# Editing a minibinder against a Paenibacillus HxlR family regulator

The binder covered an arginine-rich surface of an HxlR family transcriptional regulator from Paenibacillus, spanning helices, strands and the loops between them. The structures and binding effects described here, however plausible, were computed and never measured.

Target sequence: MTTAKSSNNYIPKTPLTIECNVEKTLEVLGGKWAFLVLRELFDGTQRFGALQRKITNVSPRALTSTLRHLEEHGVLERHVFPTVPVTVEYSLTPKGEDLHQILKEMKLWSAKWT

Starting binder, 66 residues: MELDDDILDSFYYFYYDAFEANGGSDDDDDADEDRRIFEEAWRAFSRRYGDRYDEIYEELKRFFRL

In silico complex, binder last:
């Protein structure tokens, strides 16, 4: 019963309440490059250079913008270490890790229906 | 063209600051803006480390597609 949850669960089924929450997720994931960045970070901590080499079609500026966007939404963290020379690393937060299952299901849906 | 990743990512520390200082745009393919951000970052990087890395300037430009 796919509609039972939306009709009477103390959250009135107005389209905006449920769709607003999904829209917030889409704002995080809707960028052209966000999915590709996340996919690489599911493999662990990455440096900018490694991400750029793996995502060959993204410009350095667009990659930087995407990383800042995901950081602002709490999906990844930028870690700066006072080494010589300085070291900068990106890793997923717990919020970002939770996106893994969502993207996995999207991949399974695509494999089935496309 | 074997840019050392440690040096690249150290340069990126300054690139991020220059990107922020220029408004943090996330949508423009603007070659002049790309060049401005890169050169600002290079100036800061060079000020910090002196001329010991001057030889990698062209390798960084190639990596940043300039």
């Amino acid at each position: 019963m796919t509609t039972a949850k939306s009709s009477n669960n103390y959250i009135p089924k107005t389209p905006l309440t449920i769709e607003c929450n999904v829209e917030k997720t889409l704002e995080v994931l809707g960028g052209k490059w966000a999915f590709l960045v996340l996919r690489e970070l599911f493999d662990g901590t990455q440096r900018f250079g490694a991400l750029q080499r793996k995502i060959t079609n993204v410009s350095p500026r667009a990659l930087t913008s995407t990383l800042r966007h995901l950081e602002e939404h709490g999906v990844l963290e930028r870690h700066v270490f006072p080494t010589v020379p300085v070291t900068v690393e990106y890793s997923l937060t717990p919020k970002g890790e939770d996106l893994h299952q969502i993207l996995k299901e999207m991949k399974l849906w695509s494999a089935k229906w496309t | 063209m074997e840019l050392d990743d440690d040096i690249l990512d150290s340069f990126y520390y300054f690139y991020y600051d220059a990107f922020e200082a220029n408004g943090g745009s996330d949508d423009d393919d603007d070659a002049d803006e790309d060049r401005r951000i890169f050169e600002e970052a290079w100036r800061a990087f060079s000020r910090r480390y002196g001329d010991r890395y001057d030889e990698i300037y062209e390798e960084l430009k190639r990596f940043f597609r300039l």

The binder's first helix supplied most of the contacts, assisted by two further helices and its loops. Each candidate was made from the running best, initially this starting binder.

## Helix faces and the binder's C-terminal end

Per the model, binding after F19Y+I37Q moved sharply downward. The binder's Phe19 had rested against target Arg61, Thr64 and Ser65; tyrosine kept only the last two, while Gln37 in the second helix moved against Arg61. The added hydroxyl may have fitted poorly, but neither edit was tested alone.

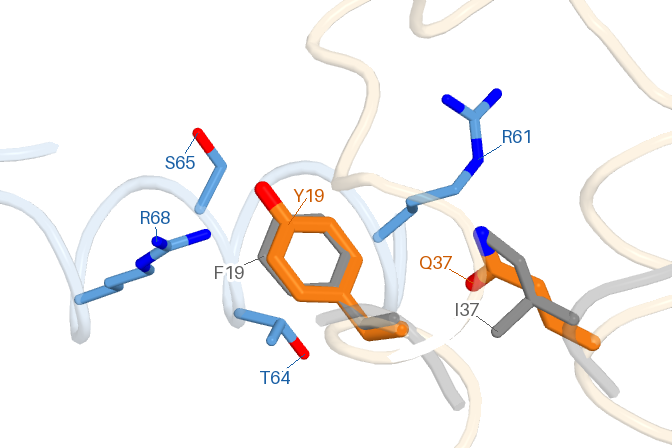
F19Y+I37Q near target Arg61, Thr64, Ser65 and Arg68, with old side chains gray, new ones orange and target residues blue. Each close-up shows one of several predicted models, with close polar atoms joined by dashes; the text goes by what most predictions agree on, which may be fewer bonds.

All told, the Y15D+F63D variant was predicted to bind far more weakly. Binder Tyr15 had lain against target Thr64, and Phe63, in the third helix, against Gln52 and Arg53. With both rings exchanged for small charged groups, the binder could not be placed reliably, so no new contacts could be read.

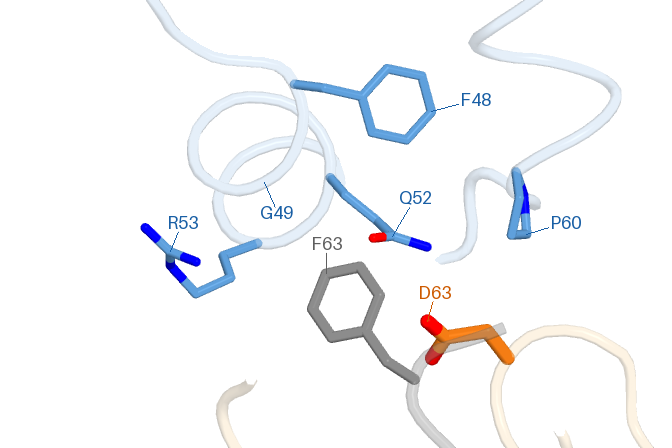
F63D beside target Phe48, Gln52, Arg53 and Pro60.

With R62E engineered into the binder, the target was expected to find it an essentially unchanged partner. Neither residue at this third-helix position held a lasting contact, which probably explained the tolerance of a charge reversal.

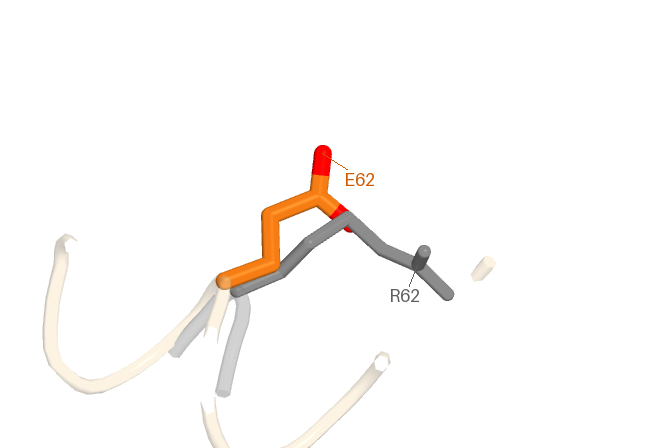
R62E, with no target residue near enough to draw.

The predicted effect of Y16D was neither stronger nor weaker binding. The binder's tyrosine had touched target Thr64 and Arg78 and hydrogen-bonded to Glu71. Aspartate instead formed salt bridges with Arg68 and Arg78, apparently an even trade.

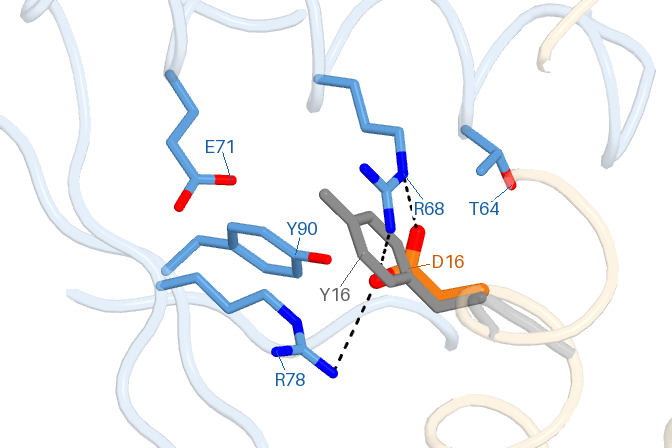
Y16D among target Thr64, Arg68, Glu71 and Arg78.

In the model, the F63A variant engaged the target far less strongly than the running best did. Alanine made a backbone hydrogen bond to target Gln52 but lost the ring's contact with Gln52 and Arg53. This single edit suggested that a broad side chain was needed to cover them.

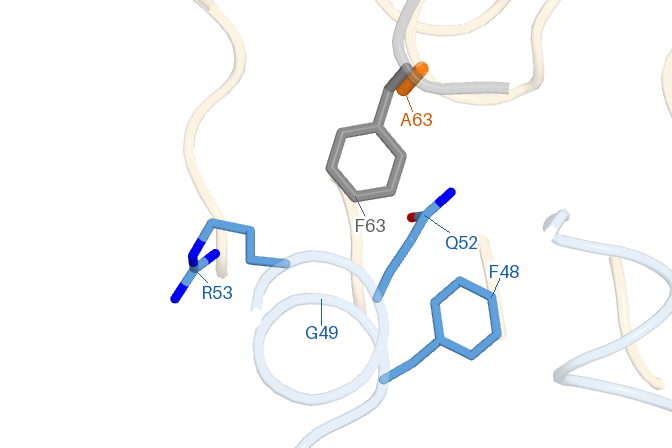
F63A beside target Gln52 and Arg53.

## The first helix and the target's loops

Modelled binding after D9E moved neither up nor down. Like the binder's aspartate, glutamate lay against target Arg47 and accepted hydrogen bonds from the backbone of Phe48 and Gly49. The retained carboxylate seemed to matter more than the extra length.

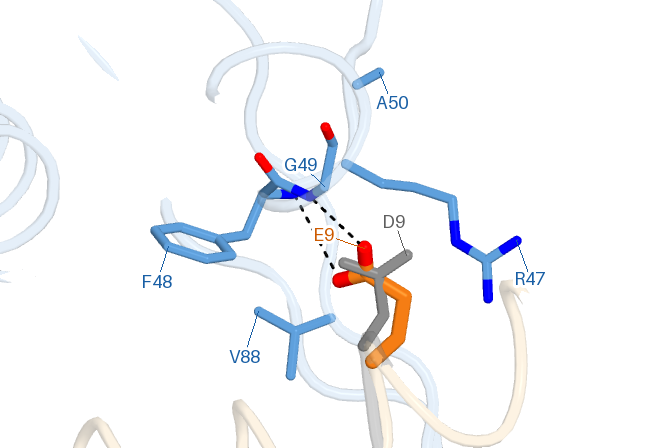
D9E beside target Arg47, Phe48 and Gly49.

Overall, L3Q+S10D was predicted to bind much more weakly. Binder Leu3, in the opening loop, had only grazed target Arg53, and glutamine made no stable contact. Where Ser10 had touched target Pro85, aspartate met both Pro85 and Val86. Placing a charge against this nonpolar loop was a plausible cost, though not isolated.

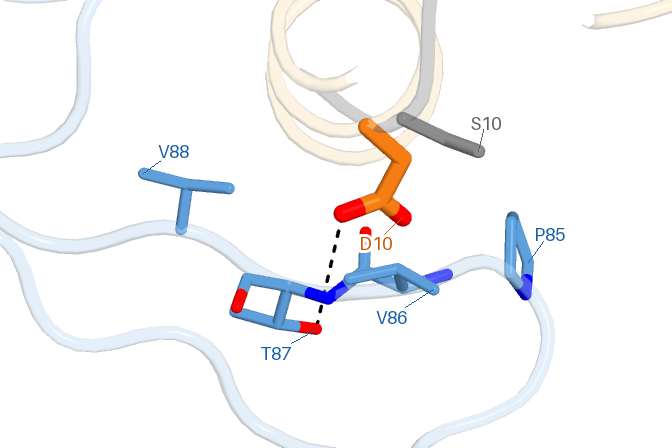
S10D beside target Pro85 and Val86.

Given D5A+S10A+Y15I, the binder was expected to be a far looser partner. Ala5 lost the salt bridge to target Arg53, Ile15 only brushed Thr64 where tyrosine had rested on it, and Ala10 touched Pro85 and Val86. The lost charge pair and ring were the likelier causes.

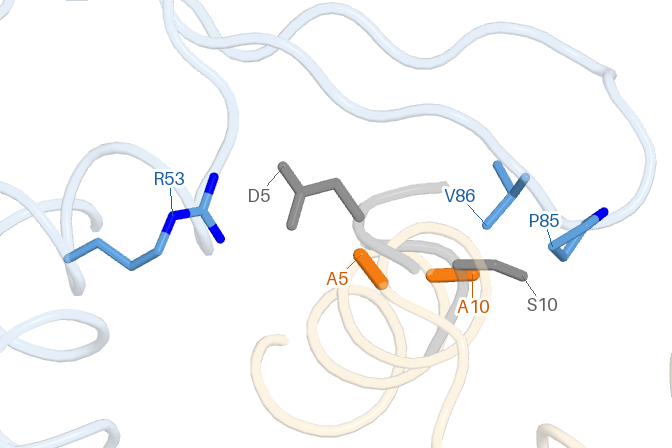
S10A and D5A with target Arg53, Pro85 and Val86.

The computed effect of Y13E+F63I was much weaker binding. Binder Tyr13 had covered target Val80, Val86 and Val88; glutamate left this hydrophobic patch for a salt bridge with Arg78. Ile63 lost Arg53 and merely skimmed Gln52 and Pro60. Either missing ring could have contributed.

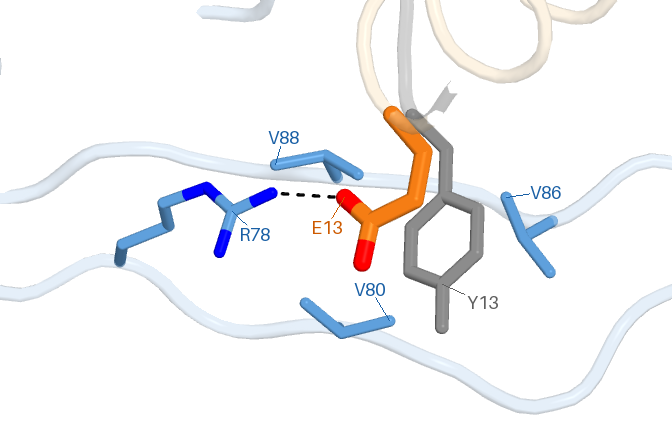
Y13E with target Arg78, Val80, Val86 and Val88.

The S10I variant was predicted to engage the target about as strongly as the running best did. Isoleucine reached target Val86 as well as Pro85, but binder Asp9 swapped its hydrogen bonds to the Phe48 and Gly49 backbone for one to Val88. That shift may have offset the added nonpolar contact.

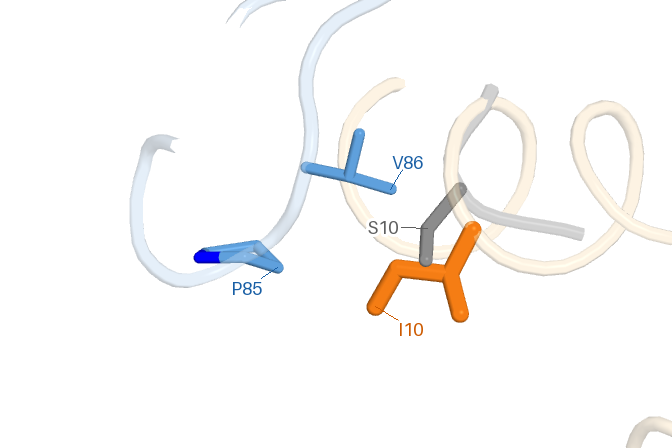
S10I beside target Pro85 and Val86.

According to the model, binding after S10A moved upward, and this candidate became the running best. Alanine touched target Pro85 just as serine had, so the contacts did not explain the gain. A small, helix-favoring methyl group may have suited the nonpolar loop better than a hydroxyl.

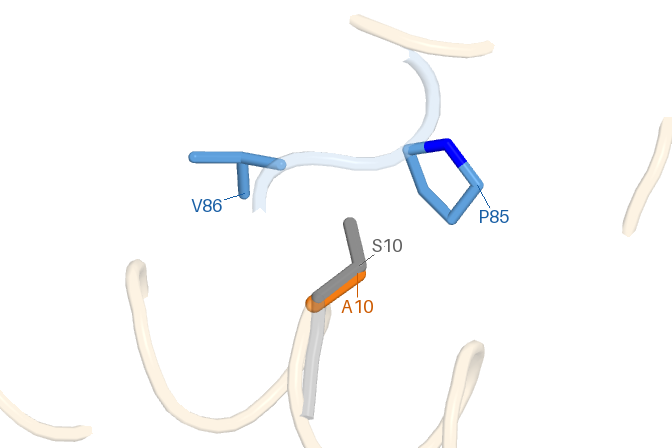
S10A beside target Pro85 and Val86.

## Around target Pro60, Arg61 and Thr64

On balance, E33Y+F63I was predicted to bind more weakly than the new running best. In the binder's second helix, Tyr33 stayed against target Arg61 but lacked glutamate's salt bridge. Ile63 gave up Gln52 and Arg53 and only grazed Pro60, in keeping with a preference for the ring there.

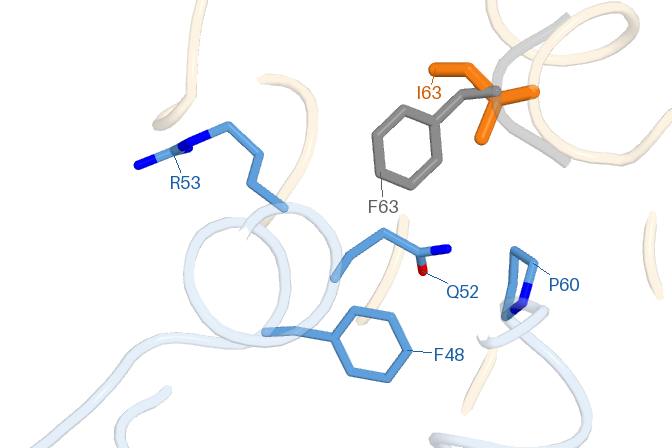
F63I with target Gln52, Arg53 and Pro60.

With D9M+R65V built in, the binder was modelled as a much looser partner. Met9 touched target Arg47 and Val88 but could replace neither aspartate's salt bridge to Arg47 nor its hydrogen bonds to the Phe48 and Gly49 backbone. In the binder's tail, Val65 lost arginine's hydrogen bond to the target Val58 backbone. The carboxylate looked the greater loss, although the edits came together.

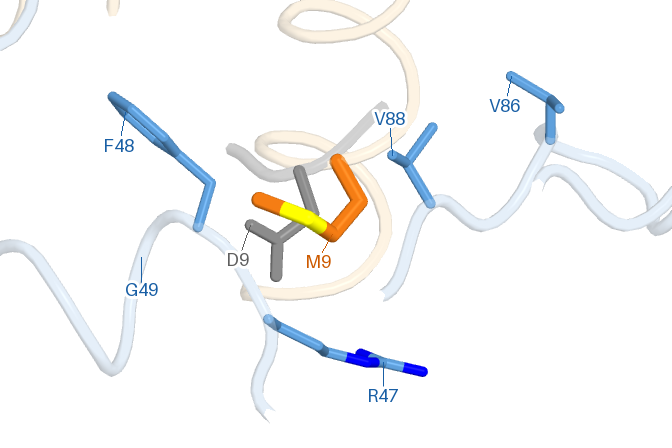
D9M with target Arg47, Phe48, Gly49 and Val88.

The expected effect of Y12H+Y16D was stronger binding, and both edits were carried forward. Binder Tyr12 had touched target Phe48, Thr64 and Tyr90, hydrogen-bonding to the last; the smaller histidine kept Phe48 and hydrogen-bonded to Thr64. Asp16 again bridged Arg68 and Arg78. Since Y16D alone had been neutral in the starting binder, the gain may have depended on histidine or on the combination.

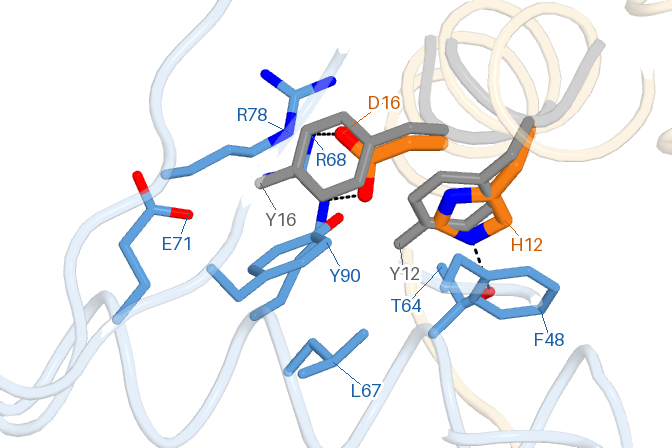
Y12H+Y16D among target Phe48, Thr64, Arg68, Arg78 and Tyr90.

As modelled, the R65Q variant engaged the target about as strongly as the running best did. The binder's arginine had touched target Ser59 and hydrogen-bonded to the Val58 backbone, whereas glutamine only brushed Pro60. Those arginine contacts appeared dispensable.

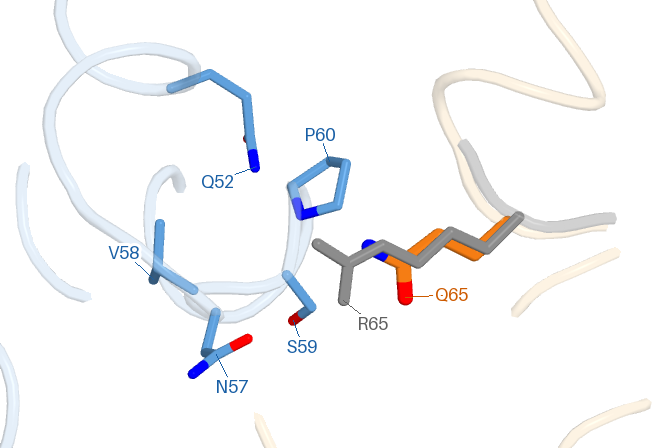
R65Q near target Val58, Ser59 and Pro60.

Predicted binding after E33L+R65Q+L66V moved upward, and all three edits joined the running best. Leu33 gave up the salt bridge but stayed against target Arg61, which still paired with binder Asp34. Gln65 traded target Val58 and Ser59 for Pro60, while position 66 had no lasting contact before or after. Binder Phe63 and Phe64 gained contacts with Arg53 and Phe48, respectively. Leucine may have suited the arginine's aliphatic stem, but no edit could take sole credit.

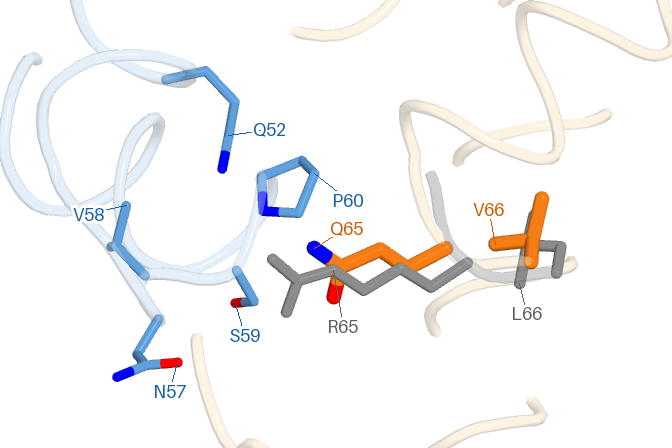
R65Q and L66V near target Val58, Ser59 and Pro60.

## Target Arg47 and its neighbors

All told, the D6N variant was predicted to bind no differently. The binder's first-helix salt bridge to target Arg47 became a hydrogen bond, perhaps sufficient because binder Asp9 also paired with that arginine.

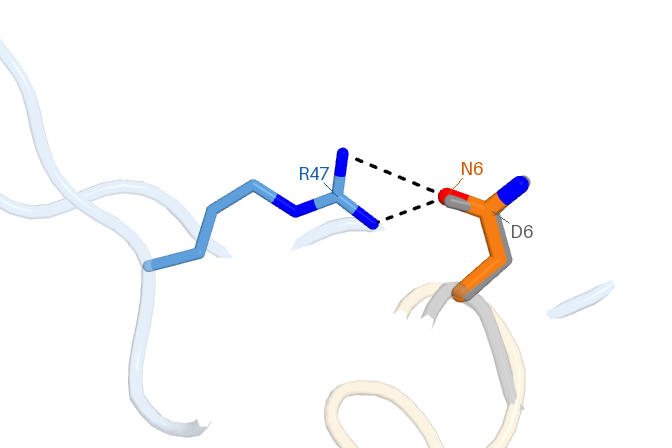
D6N beside target Arg47.

Carrying D9E+H12Q+D27G, the binder was expected to be a looser partner. Glu9 bonded to the backbone of target Phe48 as well as Gly49 but lost the Arg47 salt bridge. Gln12 stayed against Phe48 and hydrogen-bonded to Tyr90 instead of Thr64. Loop position 27 only grazed Arg61 either way. D9E had earlier been neutral, which cast suspicion on the lost histidine or a more flexible loop without settling the cause.

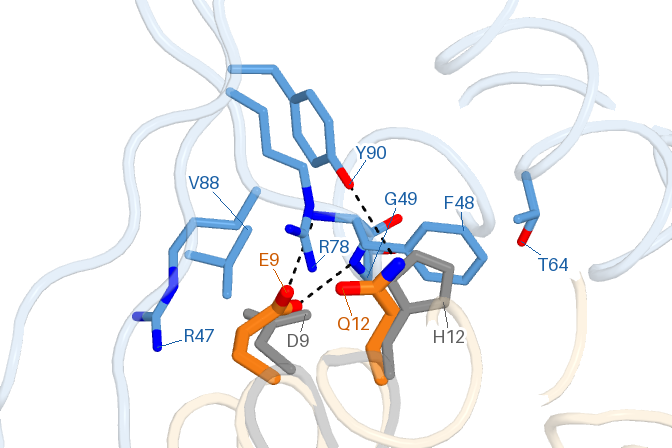
D9E and H12Q with target Arg47, Phe48, Thr64 and Tyr90.

## What the target asks of a binder

The overall best carried S10A+Y12H+Y16D+E33L+R65Q+L66V. It was predicted to bind far better than the starting binder, with a confidently modelled interface.

Final binder: MELDDDILDAFHYFYDDAFEANGGSDDDDDADLDRRIFEEAWRAFSRRYGDRYDEIYEELKRFFQV

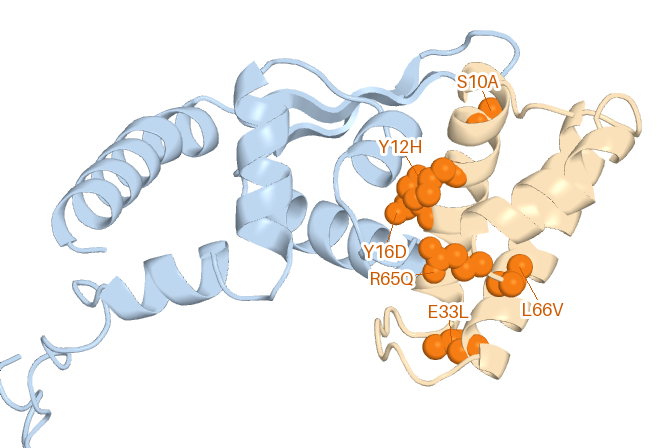
The final complex, with the target pale blue, the binder pale orange and side chains that differ from the start as orange spheres.

The predictions favored acidic binder residues facing the target's arginines: Asp5 at Arg53, Asp9 at Arg47 and the adjoining backbone, Asp16 between Arg68 and Arg78, Glu20 at Arg68 and Asp34 at Arg61. Not every charge pair was needed, since position 6 tolerated asparagine and the best design had leucine at 33.

They also favored aromatic cover, most clearly binder Phe63 over target Gln52 and Arg53. Evidence from combined edits supported keeping Tyr13 on the valine patch, and Tyr15 and Phe19 along the helix bearing Arg61 and Thr64. Alanine was preferred at binder position 10, against target Pro85, and histidine at 12 worked well alongside Asp16.

The predictions argued against shrinking Phe63 and, less directly, against removing the carboxylate at 9 or placing acids against the nonpolar patch at 10 and 13. Even on this arginine-rich surface, negative charge appeared useful only where it met a suitable partner without displacing an important ring.